The target was a DUF4347 domain-containing protein from Oscillatoriales, possibly just one domain of it.

Target sequence: MNTLTKFNKNNLFVDFNSDRSTEIAIIDPTIPECDRILNGIKTDTETYILKNQPDAIEQIAKILAKHTEIAALHIISHGSPGTLYLGKTELNNSNIENYKQQLQQWRKALTTNASIILYGCEIAAGNTGNQLLIKLHQLTGAK

Its site combined an extended loop, hydrophobic and aromatic side chains, and several acidic residues. The binder was a 72-residue miniprotein that met this surface with a helix and four strands.

Starting binder: RSFEERLLEKYDAELLTGARRRKGNTVRYKMILRYRAEVDGELKEMLLVAVAEVPEGRELTEEDFEFFTFEL

Folding the sequences together gives this model.
Amino acid sequence: MNTLTKFNKNNLFVDFNSDRSTEIAIIDPTIPECDRILNGIKTDTETYILKNQPDAIEQIAKILAKHTEIAALHIISHGSPGTLYLGKTELNNSNIENYKQQLQQWRKALTTNASIILYGCEIAAGNTGNQLLIKLHQLTGAK
Amino acid sequence: RSFEERLLEKYDAELLTGARRRKGNTVRYKMILRYRAEVDGELKEMLLVAVAEVPEGRELTEEDFEFFTFEL
Repeated sequence: MNTLTKFNKNNLFVDFNSDRSTEIAIIDPTIPECDRILNGIKTDTETYILKNQPDAIEQIAKILAKHTEIAALHIISHGSPGTLYLGKTELNNSNIENYKQQLQQWRKALTTNASIILYGCEIAAGNTGNQLLIKLHQLTGAK
Repeated sequence: RSFEERLLEKYDAELLTGARRRKGNTVRYKMILRYRAEVDGELKEMLLVAVAEVPEGRELTEEDFEFFTFEL
């Protein structure tokens, strides 16, 4: 379980009431089966594959700007303790403040109780992982 | 124990998300789990997507789900 998606474990399903998609999925282009994954999850989830370029946080900000009231943002990428790999960008504790403006743009598209679901293994691991998640929550408002 | 909980135990998986949406007379369910599996002697991270759509009021069963797996 990703710590940004820590929620009531007694309820395995979250109810969605919106006629418009309230879930966005962002797939890192280096994921081996990214096209298959896009097709496998796109039901009720608007899904995008990033360009493999150094501006991944800005790419996501631009995608999210076309939407409002996003309840779940799925980040399908690799990770390591305290590090999120997105295209050619590594988001970690030492550089996250460099992306403050872009991450605050994510916040504008997300609902108050939105979840950011990080698919990468170990991103939340240890003190460095917990620290990254706290900073991400502070900047995006997401759980 | 629910079917969902048995599925998590079967794969020794982590539930990443579970969504429930009403679609007219039916309810659509989507679960996405991450697990590890050995492929050709190498441990791989895997994604399991389980999707079901059943009439409102009907009990959800394992046979209602369609399963898709992907390598991460």

All structures were predicted, and each effect on binding was a computational judgment of the modelled interface, not a measurement. Each trial was compared with the reference, meaning the best design up to that point.

## Trial 1: E45D

Binder E45, on the third strand, rested against target C121. Variant E45D behaved in the prediction as a binder equivalent to the reference and was not kept. The shorter aspartate hardly reached C121, suggesting that this contact contributed little.

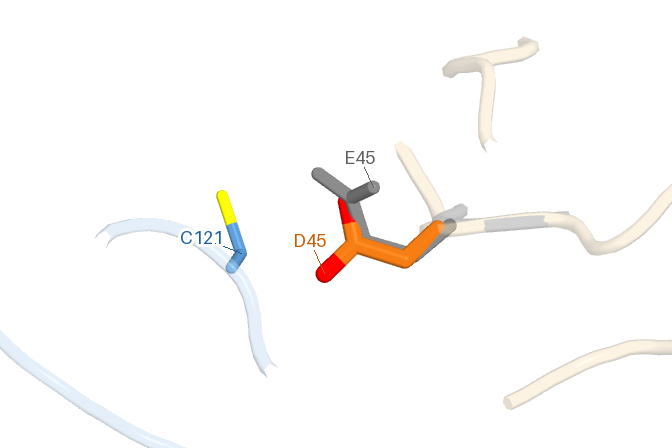
E45D beside target C121, with the old side chain gray, the new one orange and target residues blue. In every panel, a dashed line is a polar contact in that particular model; the text counts only contacts that most of the models share.

## Trial 2: E14Q

Binder E14, on the first strand, had no consistent target partner. E14Q was flagged as probably indistinguishable from the reference in predicted binding and was set aside. Glutamine found no partner either, so the charge here seemed unimportant.

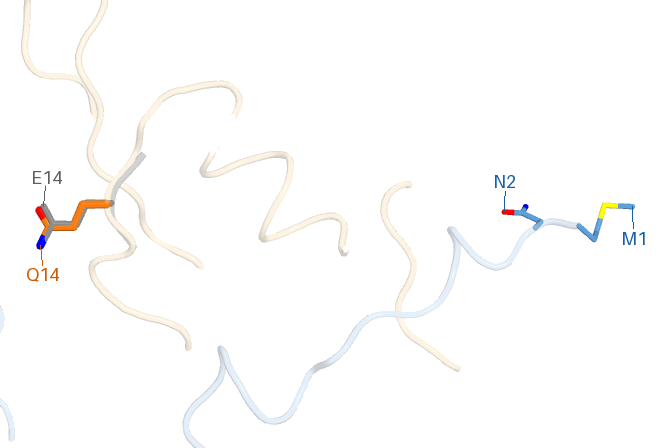
E14Q with target M1 and N2.

## Trial 3: R20E

Binder R20, on the first strand, lay against target F13, formed a salt bridge with D15 and made backbone hydrogen bonds with V14 and F16. Under R20E, the modelled interface became weaker, and the change was dropped. The binder shifted, glutamate only grazed target V14, and binder G18 lost its backbone bond to that residue. Repulsion from target D15 plausibly disturbed the backbone pairing.

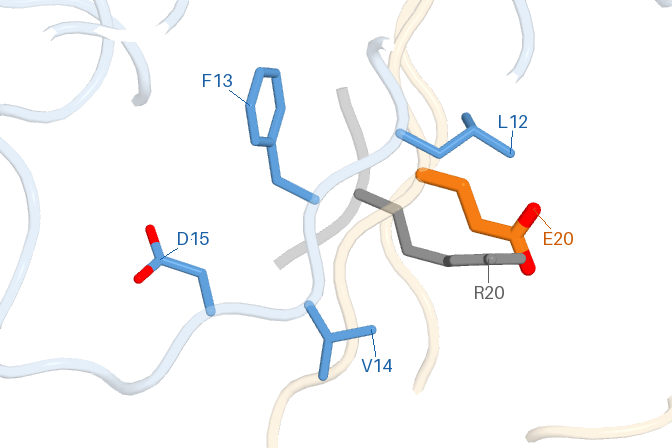
R20E with target L12, F13, V14 and D15.

## Trial 4: K30R

Binder K30, on the second strand, hydrogen-bonded to target T45 and the backbone of I41 and T43. Once changed by K30R, the binder was predicted to bind more strongly, and it became the reference. Arginine kept the T45 bond and added a salt bridge to target E23, probably because its longer reach and branched tip could serve both. Elsewhere, binder R36 gained a bridge to target E122, while binder K23 lost one to target D44.

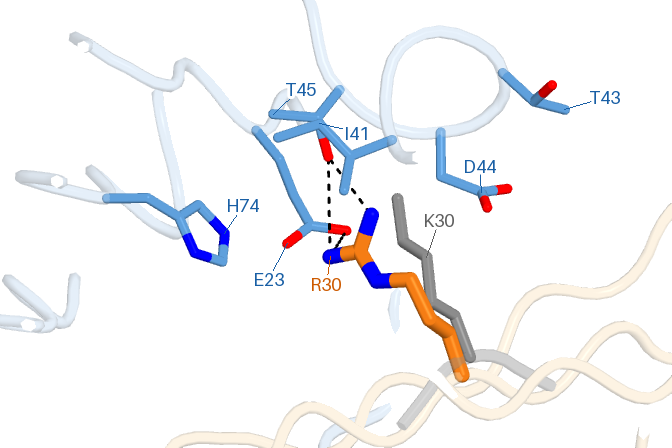
K30R with target E23, I41, T43 and T45.

## Trial 5: A19F

Binder A19, on the first strand, touched target F16. With A19F in place, the binder appeared to match the reference in predicted binding, so alanine stayed. The ring also reached target E23 and D44, but binder R21 lost its bridge to E23 and its bond to the D44 backbone. Gains and losses may have cancelled.

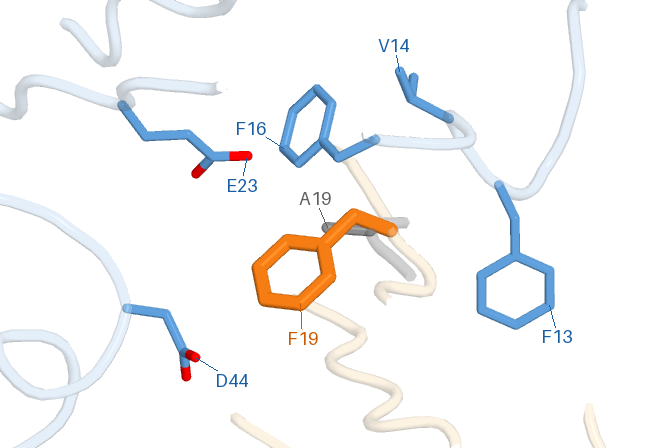
A19F with target F16, E23 and D44.

## Trial 6: F70A

Binder F70, on the fourth strand, leaned on target helix residues R36 and I37. Variant F70A was computed to be about as good a binder as the reference and was not retained. Alanine still touched both, along with target E33, so the ring seemed dispensable in this design.

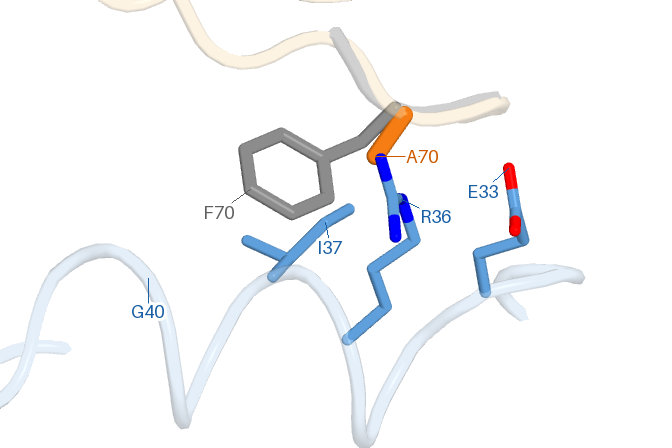
F70A with target E33, R36, I37 and G40.

## Trial 7: R30W+E62N

Binder R30 engaged target E23 and T45, while binder loop residue E62 only brushed target F7. R30W+E62N was flagged as probably far looser in predicted binding and was discarded. The binder could not be placed reliably, leaving no new contacts to inspect. Losing the arginine's salt bridge was a plausible cause, though this trial could not separate the changes.

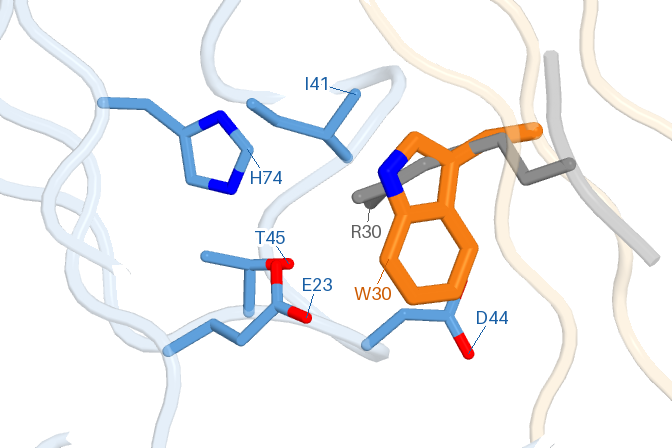
R30W with target E23, I41, D44 and T45.

## Trial 8: E62L

This time binder E62, at the edge of target F7, changed alone. Under E62L, the predicted interface became neither stronger nor weaker, and the reference stood. Leucine made no lasting contact. That tolerance pointed toward R30W as the trouble in trial 7, although asparagine itself had not been isolated.

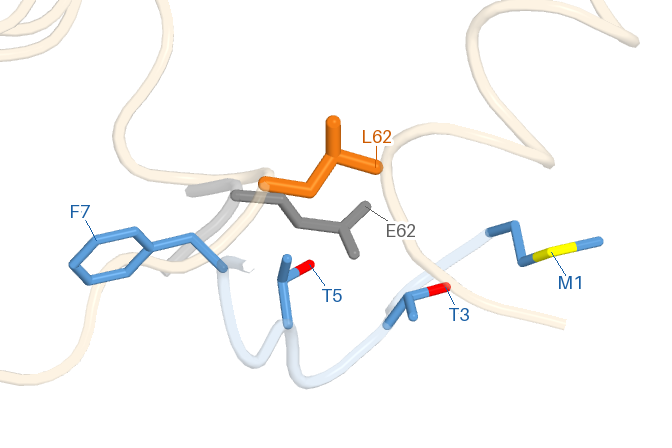
E62L with target M1, T3, T5 and F7.

## Trial 9: T17E

Binder T17, on the first strand, touched target I117. Given T17E, the binder was expected to bind more strongly, and the change joined K30R in the reference. Glutamate lay against target F16, H74 and I117, and binder R21 gained a bond to the backbone of target N17. The broader packing apparently outweighed having a like charge near target E23.

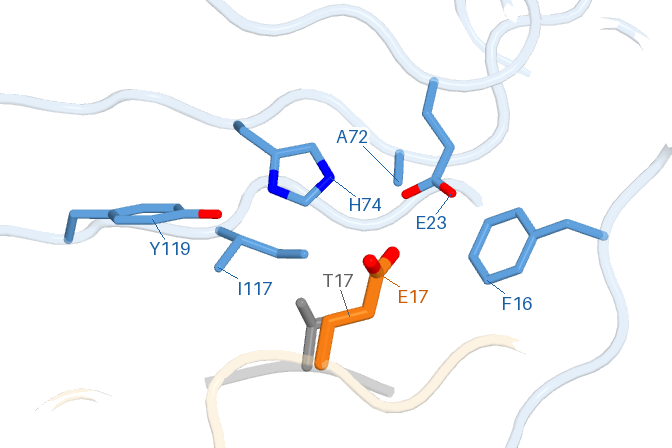
T17E with target F16, E23, H74 and I117.

## Trial 10: Y29F+L72K

Binder Y29, on the second strand, rested on target F13, and the binder's terminal L72 lightly touched target I31, P32, I37, I76, H78 and Y119. With Y29F+L72K in place, the binder was predicted to fall far short of the reference, and neither change was kept. No dependable binding arrangement emerged. Either removing the tyrosine hydroxyl or putting a charge among mostly hydrophobic neighbors could have been responsible.

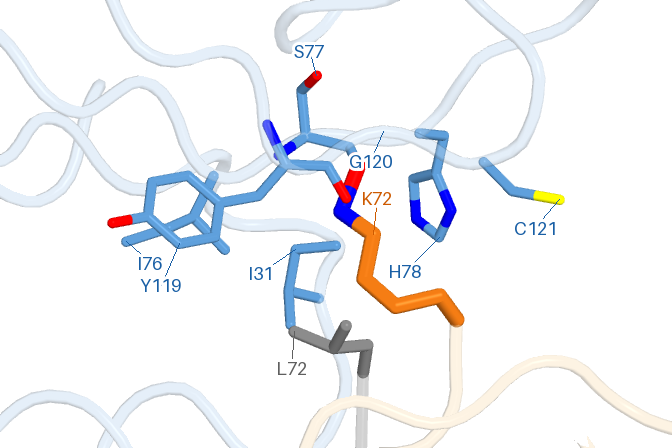
L72K with target I31, I76, H78 and Y119.

## Trial 11: R30Y

Binder R30 now bonded to the backbone of target I41 as well as to E23 and T45. Variant R30Y behaved as a severely compromised binder in the prediction and was rejected. Again, the binder's placement was uncertain. Alongside the lysine and tryptophan designs, this suggested that the acidic site suited a flexible, positive side chain over a bulky ring.

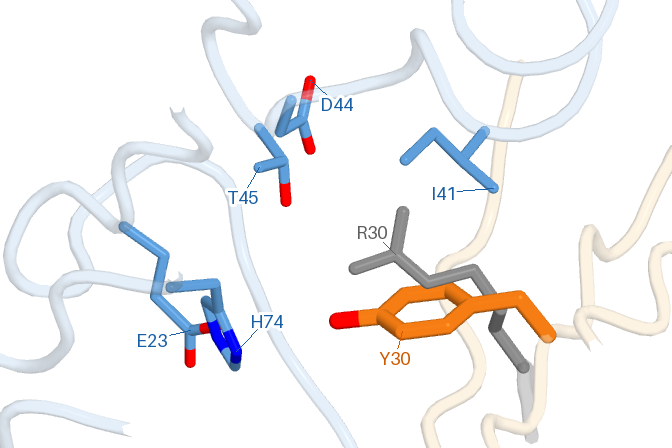
R30Y with target E23, I41, D44 and T45.

## Trial 12: G24K+D64P

Binder G24 and D64 sat in loops, neither in regular contact with the target. G24K+D64P was flagged as probably tighter in predicted binding, and both changes entered the reference. Neither new residue engaged the target, so contacts did not explain the gain. Replacing glycine and introducing proline can each stiffen a loop, but neither change could be credited alone.

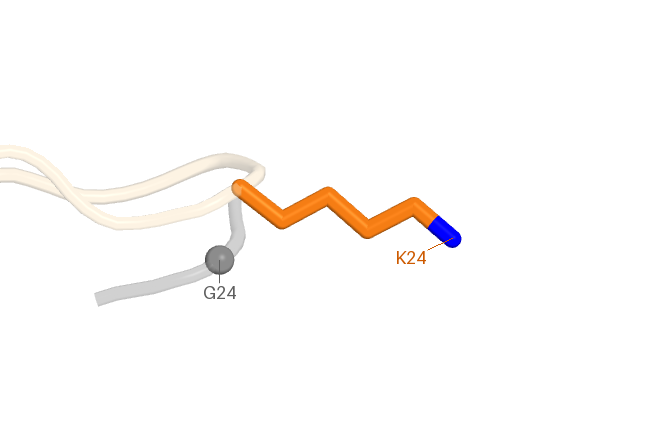
G24K, with no target residue close enough to draw.

## Trial 13: L8F

Binder L8, in the helix, skimmed target L12. Under L8F, the computed interface became much weaker, so leucine stayed. The ring met target F7, while binder E4 lost contact with target F13 and binder L15 with target L12. Extra bulk may have unsettled the packing along this loop.

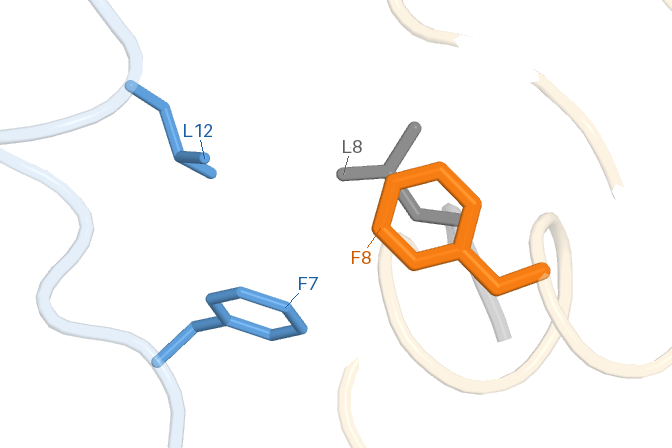
L8F with target F7 and L12.

## Trial 14: E14Q+L60M

Binder E14 still lacked a partner, whereas binder loop residue L60 lay against target F13. Once changed by E14Q+L60M, the binder was predicted to bind less strongly, and the pair was dropped. Neither new residue held a target contact. Because E14Q alone had been neutral in the starting design, losing leucine's fit against F13 was the likelier cause.

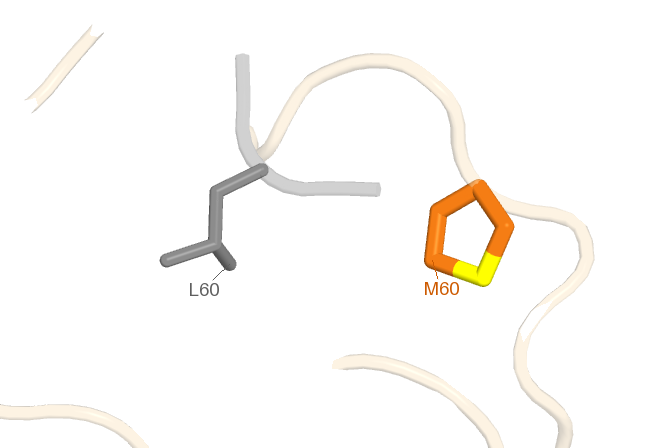
L60M, with the old binder laid onto the new pose and no target residue close enough to draw.

## Trial 15: I32R

Binder I32, on the second strand, sat against target Y119. With I32R in place, the modelled binder appeared to underperform the reference and was set aside. Arginine touched target I41 and Y119 and hydrogen-bonded to T45 and Y119, but binder E17 lost its packing against target F16 and I117. The new bonds perhaps failed to repay that disruption.

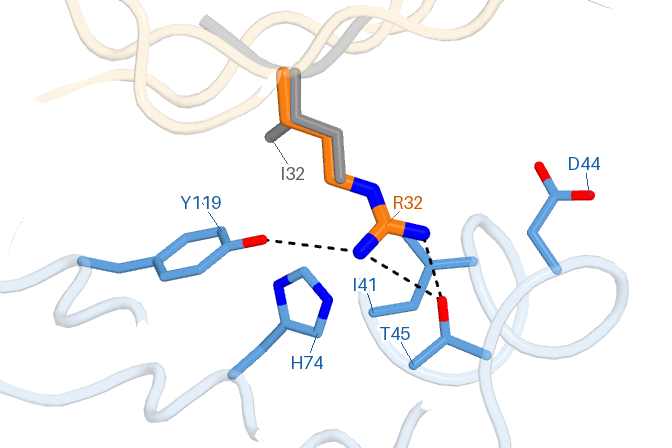
I32R with target I41, T45 and Y119.

## Trial 16: F70M

Binder F70 still rested on target R36 and I37. Variant F70M was predicted to be a much poorer binder and was discarded. Methionine touched target C34 and I37, while binder E17 came away from target F16 and H74. Since alanine had been tolerated in an earlier reference, ring loss alone was an unconvincing explanation; methionine may have nudged the binder into a poorer fit.

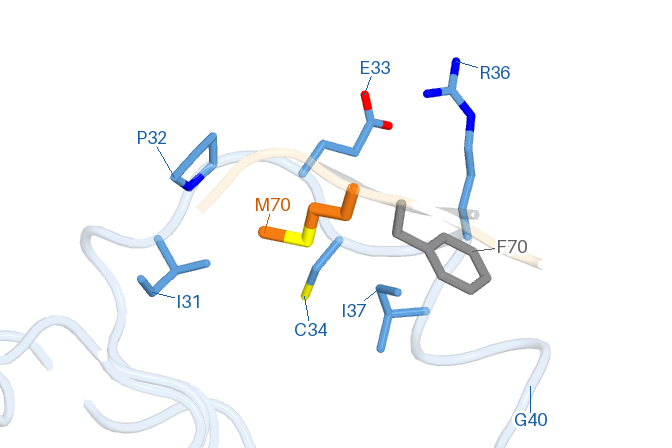
F70M with target C34, R36 and I37.

## Trial 17: R22L

Binder R22, on the first strand, formed a salt bridge with target D15. R22L was flagged as probably much looser in predicted binding, and arginine was retained. Leucine only grazed target F16 and S18, and binder E17 and R20 lost packing too. The charge pair had likely helped hold this strand against the target.

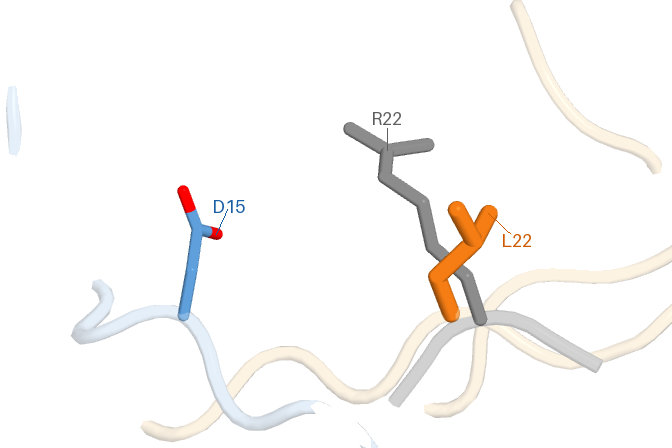
R22L with target D15.

## Trial 18: L72N

Binder L72 made only glancing contacts, including with target I31, I37 and I76. Under L72N, the predicted interface became far weaker, and the change was rejected. Asparagine bonded to the backbone of target Y119, but binder L16 lost contact with Y119, and binder E17 with target F16 and H74. A hydrophobic end residue seemed to matter despite its light contacts, which also fitted trial 10.

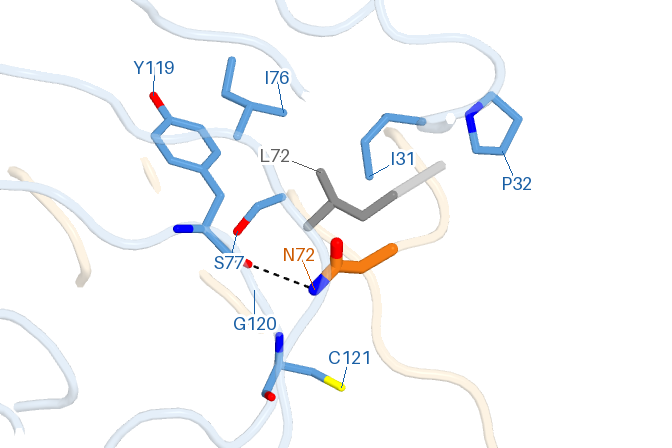
L72N with target I31, P32, I76 and Y119.

## Trial 19: L16M

Binder L16, on the first strand, lay against target Y119. Given L16M, the binder was expected to bind about as strongly, so the reference stood. Methionine kept that contact and reached target I117, suggesting that either hydrophobic side chain served.

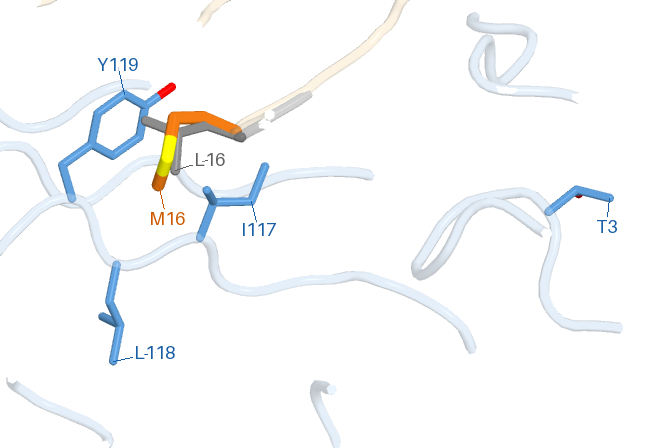
L16M with target I117, L118 and Y119.

## The final design and the target's preferences

The best design carried T17E+G24K+K30R+D64P. Its interface was confidently modelled, and it was predicted to bind far better than the starting binder.

Final binder: RSFEERLLEKYDAELLEGARRRKKNTVRYRMILRYRAEVDGELKEMLLVAVAEVPEGRELTEEPFEFFTFEL

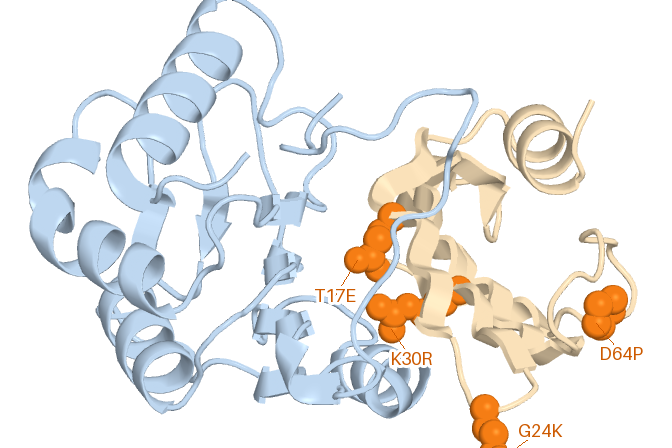
The final complex, with the target pale blue, the binder pale orange and side chains that differ from the start as orange spheres.

The predictions favored a first strand that paired with the backbone of target V14 and F16 through binder G18 and R20. They also favored positive side chains facing the target's acids: binder R20 and R22 at target D15, and binder R30 at target E23. Binder R21, R28 and R36 made further salt bridges but were never varied. Charge was not the whole story, since glutamate was preferred to threonine at binder position 17, apparently for its packing.

Among hydrophobic contacts, the predictions favored binder L60 against target F13, binder I32 and either leucine or methionine at position 16 against target Y119, and leucine at the binder's end. The binder loop changes G24K+D64P helped as a pair, without direct contact.

On the binder, the predictions argued against an acid at position 20, leucine at 22, aromatics at 30, phenylalanine at 8, arginine at 32, methionine at 70 and probably at 60, and a polar residue at 72. Several of these made new contacts while established ones disappeared, so a change was best judged across the whole interface.